Designing a minibinder against glutathione S-transferase GstB

The target is glutathione S-transferase GstB from Gammaproteobacteria, possibly a single domain of it.

Target sequence: MKLYTIVGSPNSRKVLAVIDHIGLDVEVEYLDLAAGDTQQPGYMALNPNAMVPTLVDGDLTLWESNAIIQYIADKAGADELYPKDLAQRADIARWQCW

Starting binder sequence: GISSVIEVIESASKLSEEVKSEFKRLLRLLEKSGLANASSLRKVKAMVLVLKKNPKEPIISTVENRFLVIKDGKNMKVYEI

Backbone model:
């Protein structure tokens, strides 16, 4: 599982903090914004908005930091953080949207 | 202001001292960073009020794009992002 990020990106740092909190082992690749790395055709094939973060996990390519957080929490079985109960999942989602 | 949020934290008797301490740490970080404004303080106060009613509510939420609050089960941790 690989995360594309840029130094200083708040959305990427949010995902990295969650990875650290749950104790996942994720390969991290730092792109260079000034070099135009996010504008290259190879990267835009992964993220059409040319933004970070982007997660690649096998055949899955996923962007949107809140979607990535939900995916990695569920994959890791971090049920205290991202419960399976519908009402509790709605509660955590509203805080992410604030 | 900040003292109002501290009063709400202290009144939340069902929250552990560890959680209360972490909220107070967040307030100090916001103040030190010049980010303790009406918006950020309202959001922190809302978190405390919700947890006062439901101490186990999970939270993943940013404050001022600078701090990440993670609340899972009984534990809380503030990350600088």
């Amino acid at each position: 599982m690989k995360l594309y990020t840029i130094v200083g990106s708040p959305n990427s740092r949010k995902v990295l903090a969650v990875i650290d909190h749950i104790g996942l082992d994720v390969e991290v690749e730092y792109l260079d914004l000034a070099a135009g790395d996010t504008q290259q055709p190879g990267y835009m094939a992964l993220n059409p908005n040319a933004m970070v973060p982007t997660l690649v996990d096998g055949d899955l390519t996923l962007w949107e930091s809140n979607a990535i957080i939900q995916y990695i929490a569920d994959k890791a079985g971090a049920d205290e953080l991202y419960p399976k109960d519908l009402a509790q999942r709605a509660d955590i989602a509203r805080w992410q949207c604030w | 202001g900040i003292s109002s949020v501290i009063e709400v934290i202290e009144s939340a008797s069902k929250l552990s001292e560890e959680v209360k301490s972490e909220f107070k740490r967040l307030l100090r970080l916001l103040e030190k960073s010049g980010l303790a404004n009406a918006s950020s303080l309202r959001k922190v106060k809302a978190m405390v009020l919700v947890l006062k009613k439901n101490p186990k509510e999970p939270i993943i939420s940013t404050v001022e794009n600078r701090f990440l609050v993670i609340k899972d089960g009984k534990n809380m941790k503030v990350y600088e992002i």

All structures here are models, and every effect on binding is predicted from them rather than measured.

Q: What does S61P, in the binder's first strand, do?

A: It is predicted to diminish binding sharply. S61 lies against the target's W95 and hydrogen-bonds to its backbone, whereas the proline design has no reliable modelled placement. Proline cannot donate a hydrogen bond and fits poorly in strands, so it probably disrupts both the contact and the local shape.

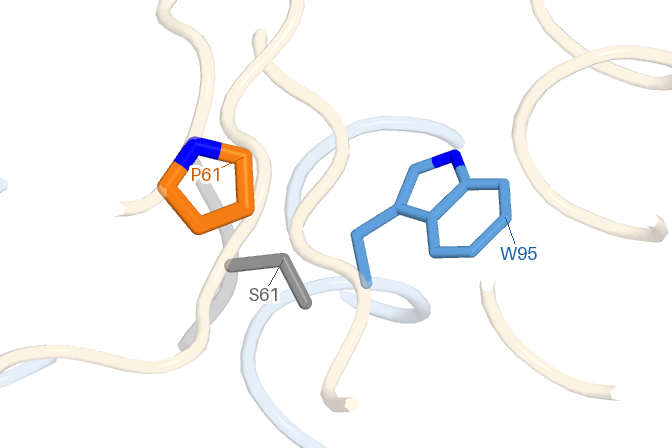
S61P beside target W95, overlaid on the parent's pose, with the old side chain gray, the new one orange and the target blue. Dashes in these pictures mark polar contacts in a single prediction; the description keeps to bonds found in a majority of the models.

Q: How does K43Y, in the binder's third helix, fare?

A: Computed binding goes down. K43 rests on the target's W98 and hydrogen-bonds to its backbone. Tyrosine touches both W95 and W98 but loses that bond, and the binder's A46 slips off W98 as other contacts shift. Extra aromatic contact apparently does not replace lysine's flexible reach and terminal amine.

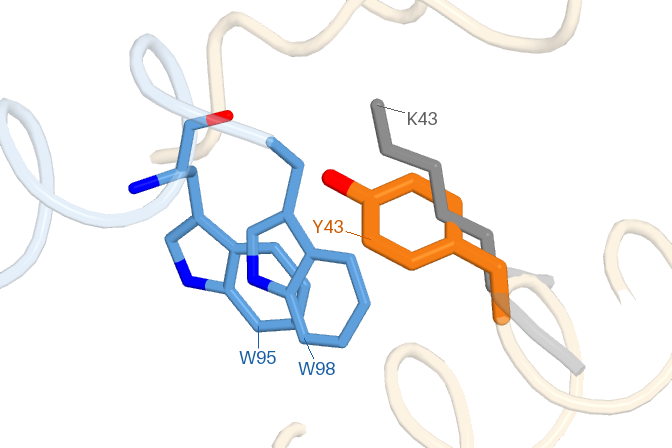
K43Y with target W95 and W98.

Q: What follows from P58N+I60D, in the binder's first strand and the loop before it?

A: Predicted binding falls steeply, and no dependable complex emerges. In the parent sequence, P58 contacts the target's P83 and I92, while I60 sits against L81, Y82 and I92. Polar groups, especially a charged aspartate, would pay to shed water on this greasy patch. That is a likely cause, though the mutations' shares cannot be separated.

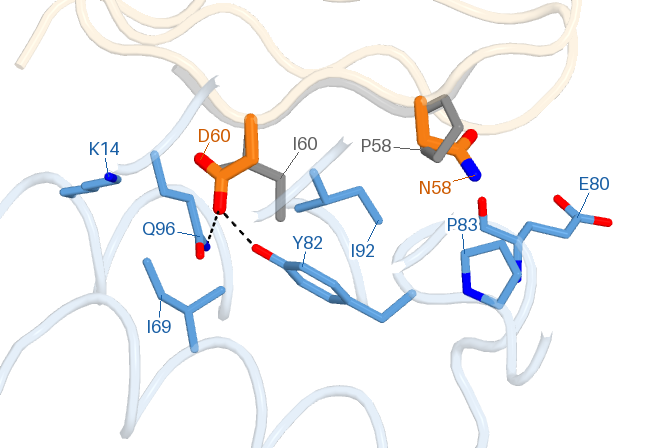
P58N+I60D with nearby target residues, including Y82, P83 and I92.

Q: What about E57Q+Y79K, in that same loop and the binder's third strand?

A: Computed binding holds about level, so the parent sequence stays. E57 forms a salt bridge with the target's R94 and a hydrogen bond with W95, but lies near the like-charged D91. Glutamine gives these up and hydrogen-bonds to D91. Y79 contacts the target's A17 and hydrogen-bonds to H21, whereas lysine bonds to the A17 backbone and pairs with D20. The new polar contacts may roughly repay the old.

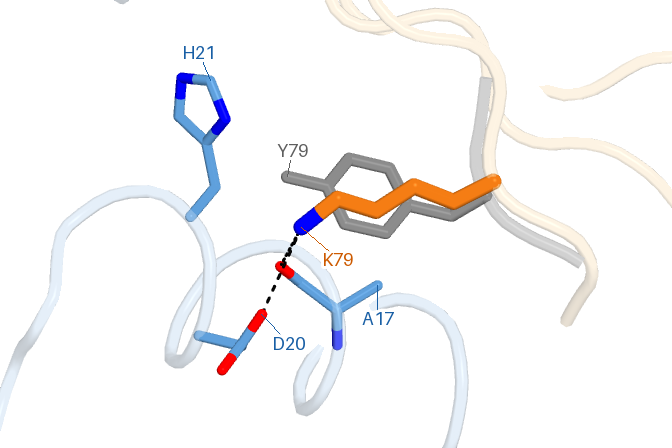
Y79K with target A17, D20 and H21.

Q: How does the binder respond to K43T?

A: The mutation is predicted to diminish binding greatly, leaving the binder without a credible position on the target. Threonine is probably too short to reach the target's W98 backbone, and its branched shape is less suited to a helix. Both replacements tried here point to the value of lysine's long arm and amine.

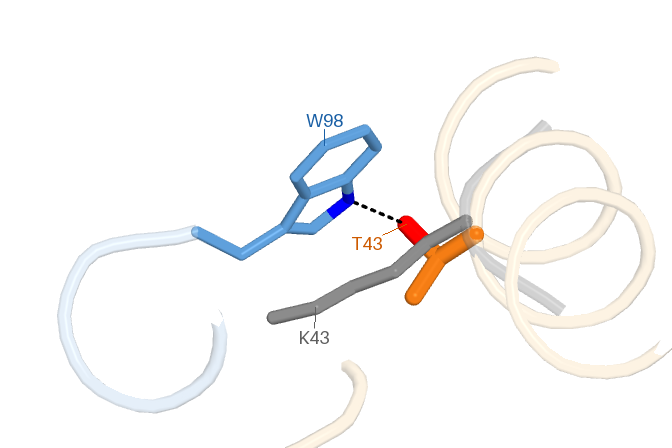
K43T with target W98.

Q: What happens with I81D, at the binder's C-terminus?

A: Computed binding drops. I81 lies along the target's R13 and hydrogen-bonds to it through its own backbone. Aspartate might seem a natural partner for arginine, yet it only grazes R13. Nonpolar contact with arginine's long side chain seems more useful here than an opposite charge.

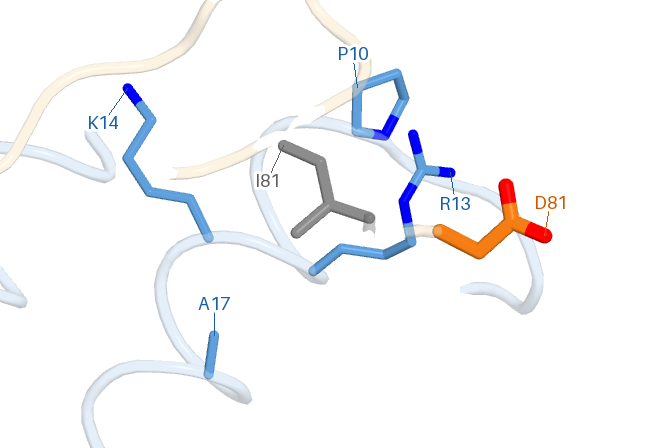
I81D with target P10, R13, K14 and A17.

Q: Does E80Q, in the binder's third strand, make a difference?

A: Predicted binding is essentially unchanged, and the mutation is not kept. Neither glutamate nor glutamine makes lasting contact with the target from this position, so the charge appears to matter little.

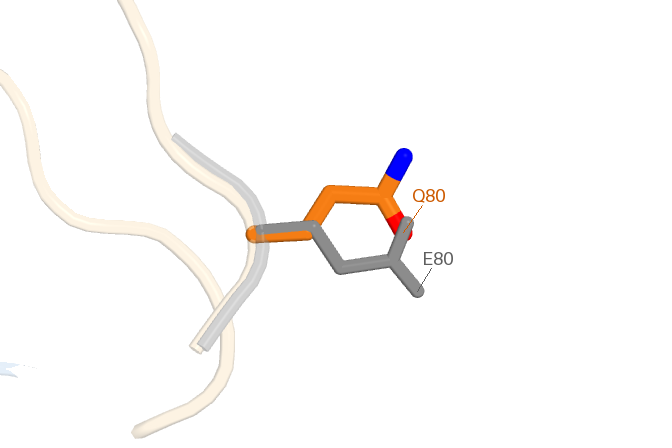
E80Q, with no target residue near enough to draw.

Q: What is the effect of Y79H on the binder?

A: Computed binding stays about the same, and the parent sequence is retained. Histidine keeps tyrosine's contact with the target's A17 but loses both the packing and the hydrogen bond with H21. Together with the lysine design, this suggests that the link from position 79 to H21 is dispensable.

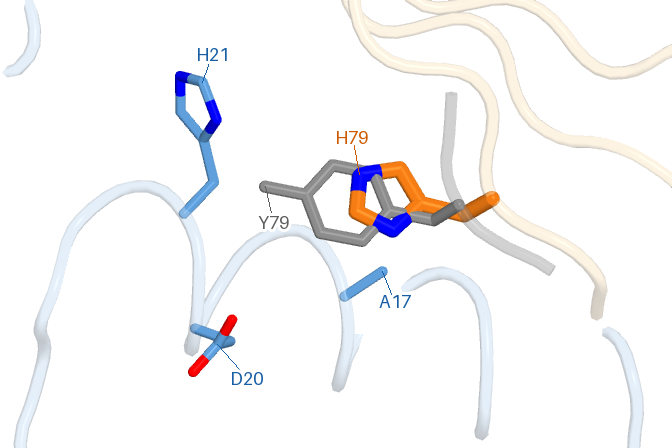
Y79H with target A17, D20 and H21.

Q: What comes of V8A, in the binder's first helix?

A: It is predicted to boost binding, and this design becomes the parent sequence. Neither residue has a persistent contact with the target, so the contacts do not explain the gain. Alanine favors helices more than valine does and might help the binder's own fold, but that is conjecture.

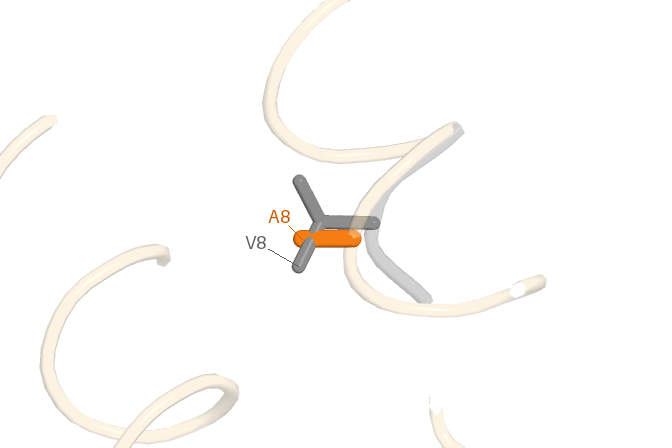
V8A, with no target residue within drawing range.

Q: How does F67N+K71S, in the binder's second strand, compare with the new parent sequence?

A: Computed binding goes down sharply, and the model cannot settle on a complex. F67 has no regular contact with the target, and K71 only brushes the target's L81. Lost contacts therefore explain little, and this design alone cannot show which mutation is responsible.

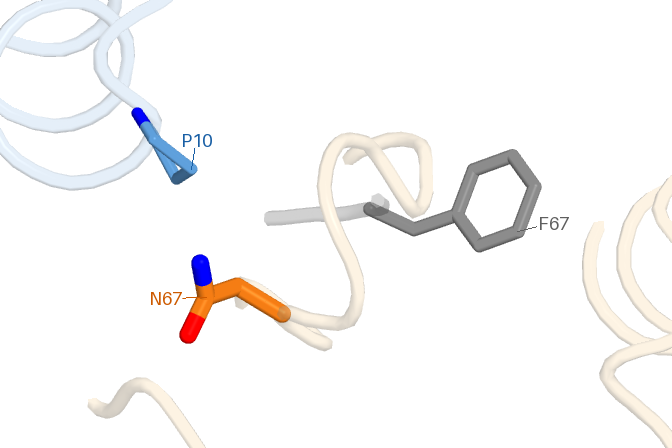
F67N near target P10, overlaid on the parent's pose.

Q: What does K71S do by itself?

A: It is predicted to diminish binding, though less than the pair does. Serine, like lysine, just skims the target's L81, and the changes appear elsewhere. The binder's K74 gains a salt bridge with the target's E80, but the binder's E57 loses its contacts with D91, R94 and W95. The cost may come from this indirect rearrangement.

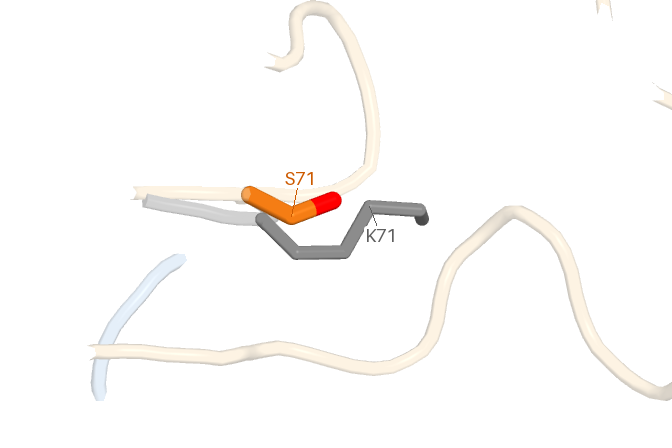
K71S, with no target residue close enough to show.

Q: And F67N by itself?

A: Predicted binding plunges, again without a trustworthy pose, so F67N alone is enough to produce a loss like the pair's. Since F67 does not steadily touch the target, its ring probably supports the binder's core or holds the strand in shape, a job that small, polar asparagine would do poorly.

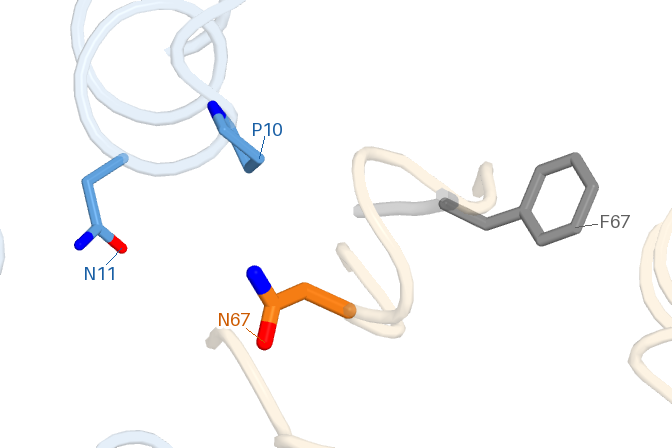
F67N near target P10 and N11, superimposed on the parent's pose.

Q: What results from K71S+D72R, at adjacent positions in the binder's second strand?

A: Computed binding goes up, and both mutations join V8A in the parent sequence. D72 hydrogen-bonds to the target's H21 and L81 backbone, but sits close to the target's negatively charged E80. Arginine instead hydrogen-bonds to the backbones of the target's D79 and E80 and rests on P83. S71 makes no lasting contact, while the binder's K43 gains contact with W95 and I70 trades V18 for L81.

Replacing a repelled charge with a long hydrogen-bond donor plausibly suits this acidic loop. Because K71S alone is unfavorable, D72R is the likelier source of the gain, but it is never tested alone and may depend on its neighbor.

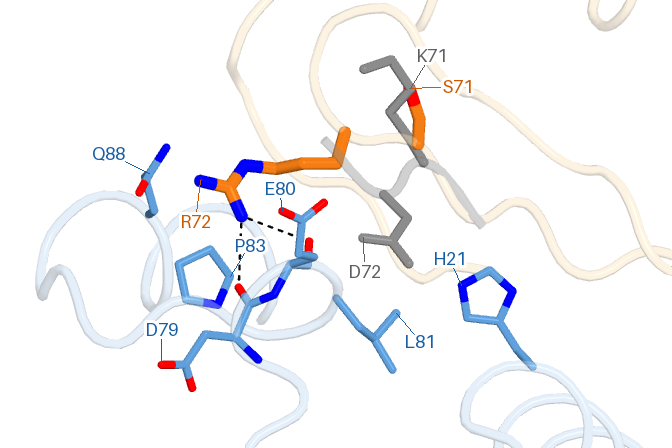
K71S+D72R with nearby target residues, including H21, D79, E80 and P83.

Q: How does V50H+N65D, in the binder's third helix and the loop after its first strand, perform?

A: The pair is predicted to diminish binding markedly. Histidine keeps valine's contact with the target's W95 and adds a hydrogen bond to D91, while D65 nearly loses the contact N65 makes with the target's P10. The binder's E57 turns toward Q88, giving up its salt bridge with R94, and K43 leaves W95. The larger, polar histidine may crowd this region, though N65D could also contribute.

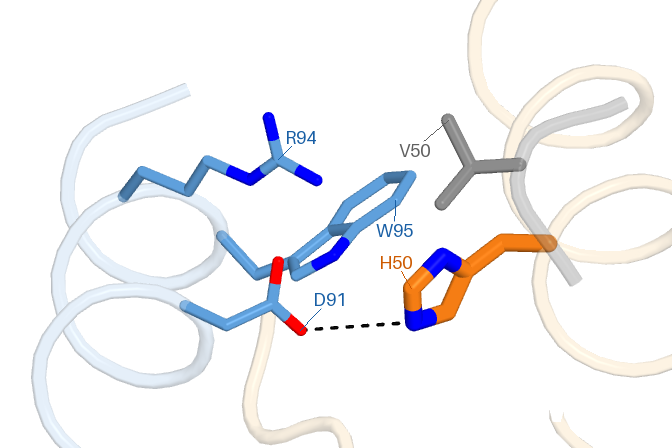
V50H with target D91, R94 and W95.

Q: What happens when the binder carries V50H+I81Q?

A: Computed binding falls far below that of the parent sequence. H50 again bonds to the target's D91, and again E57 loses R94 and K43 loses W95. Q81 stays against the target's R13 and bonds to the P10 backbone, but lacks isoleucine's backbone bond to R13 and its contact with K14. The repeated rearrangement casts suspicion on V50H, although no design isolates it.

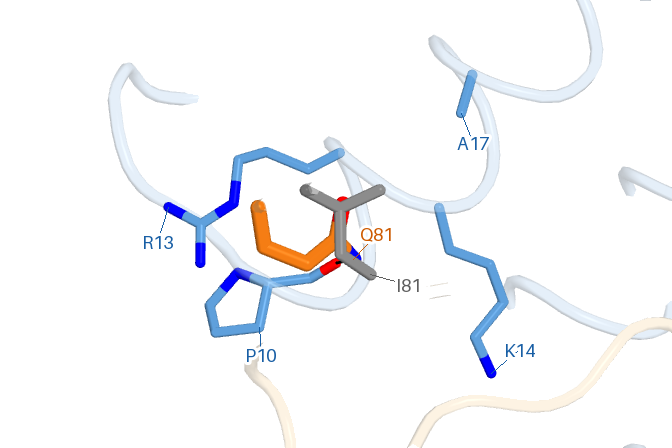
I81Q with target P10, R13, K14 and A17.

Q: What does Y79F+I81K, near the binder's C-terminus, do?

A: Predicted binding declines steeply, with no convincing arrangement of the complex. Phenylalanine lacks the hydroxyl that bonds to the target's H21, but earlier designs lose that bond at little cost. Lysine replaces a nonpolar contact with a positive charge beside the target's R13 and K14. Repulsion from I81K is thus the more plausible cause, though the mutations are tested only together.

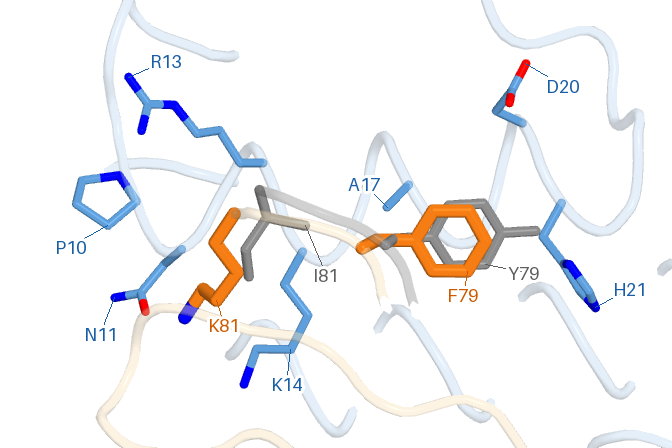
Y79F+I81K with nearby target residues, including R13, K14, A17 and H21.

The best design carries V8A+K71S+D72R and is predicted to bind far better than the starting sequence, with a confidently modelled interface.

Final binder sequence: GISSVIEAIESASKLSEEVKSEFKRLLRLLEKSGLANASSLRKVKAMVLVLKKNPKEPIISTVENRFLVISRGKNMKVYEI

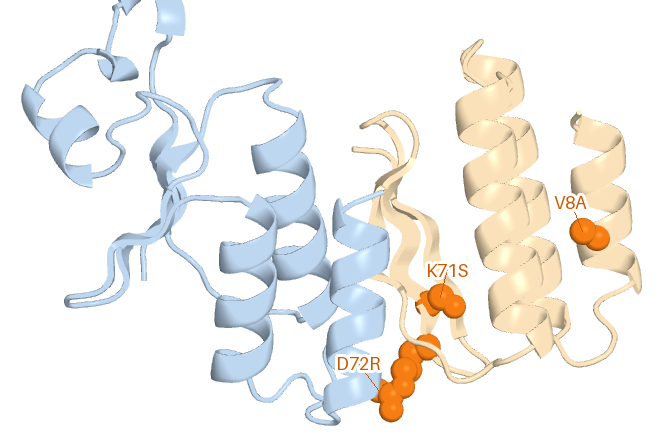
The whole final complex, with the target pale blue, the binder pale orange and the side chains that differ from the start as orange spheres.

Q: What does this target want from a binder?

A: The predictions favor close cover of the target's W95 and W98. The binder's A46, M47, V50 and I59 supply nonpolar contact, while a long, amine-tipped K43 and a small S61 hydrogen-bond to the target's backbone. Nonpolar P58 and I60 suit the patch around the target's L81, Y82, P83 and I92. The binder's E57 pairs with R94, a link lost in several designs with lower computed binding, though E57Q+Y79K tolerates its loss.

At the target's acidic D79 and E80 loop, the models prefer the binder's R72, together with S71, over aspartate. Against the target's R13 and K14, they favor isoleucine at binder position 81 over the polar or charged residues tried. Binder positions 79 and 80 appear more forgiving. Away from the interface, the predictions favor alanine at 8 and keeping phenylalanine at 67.

They argue against proline at 61, tyrosine or threonine at 43, and K71S alone. Less certainly, because these mutations come only in pairs, they also discourage polar residues at 58 and 60 and histidine at 50.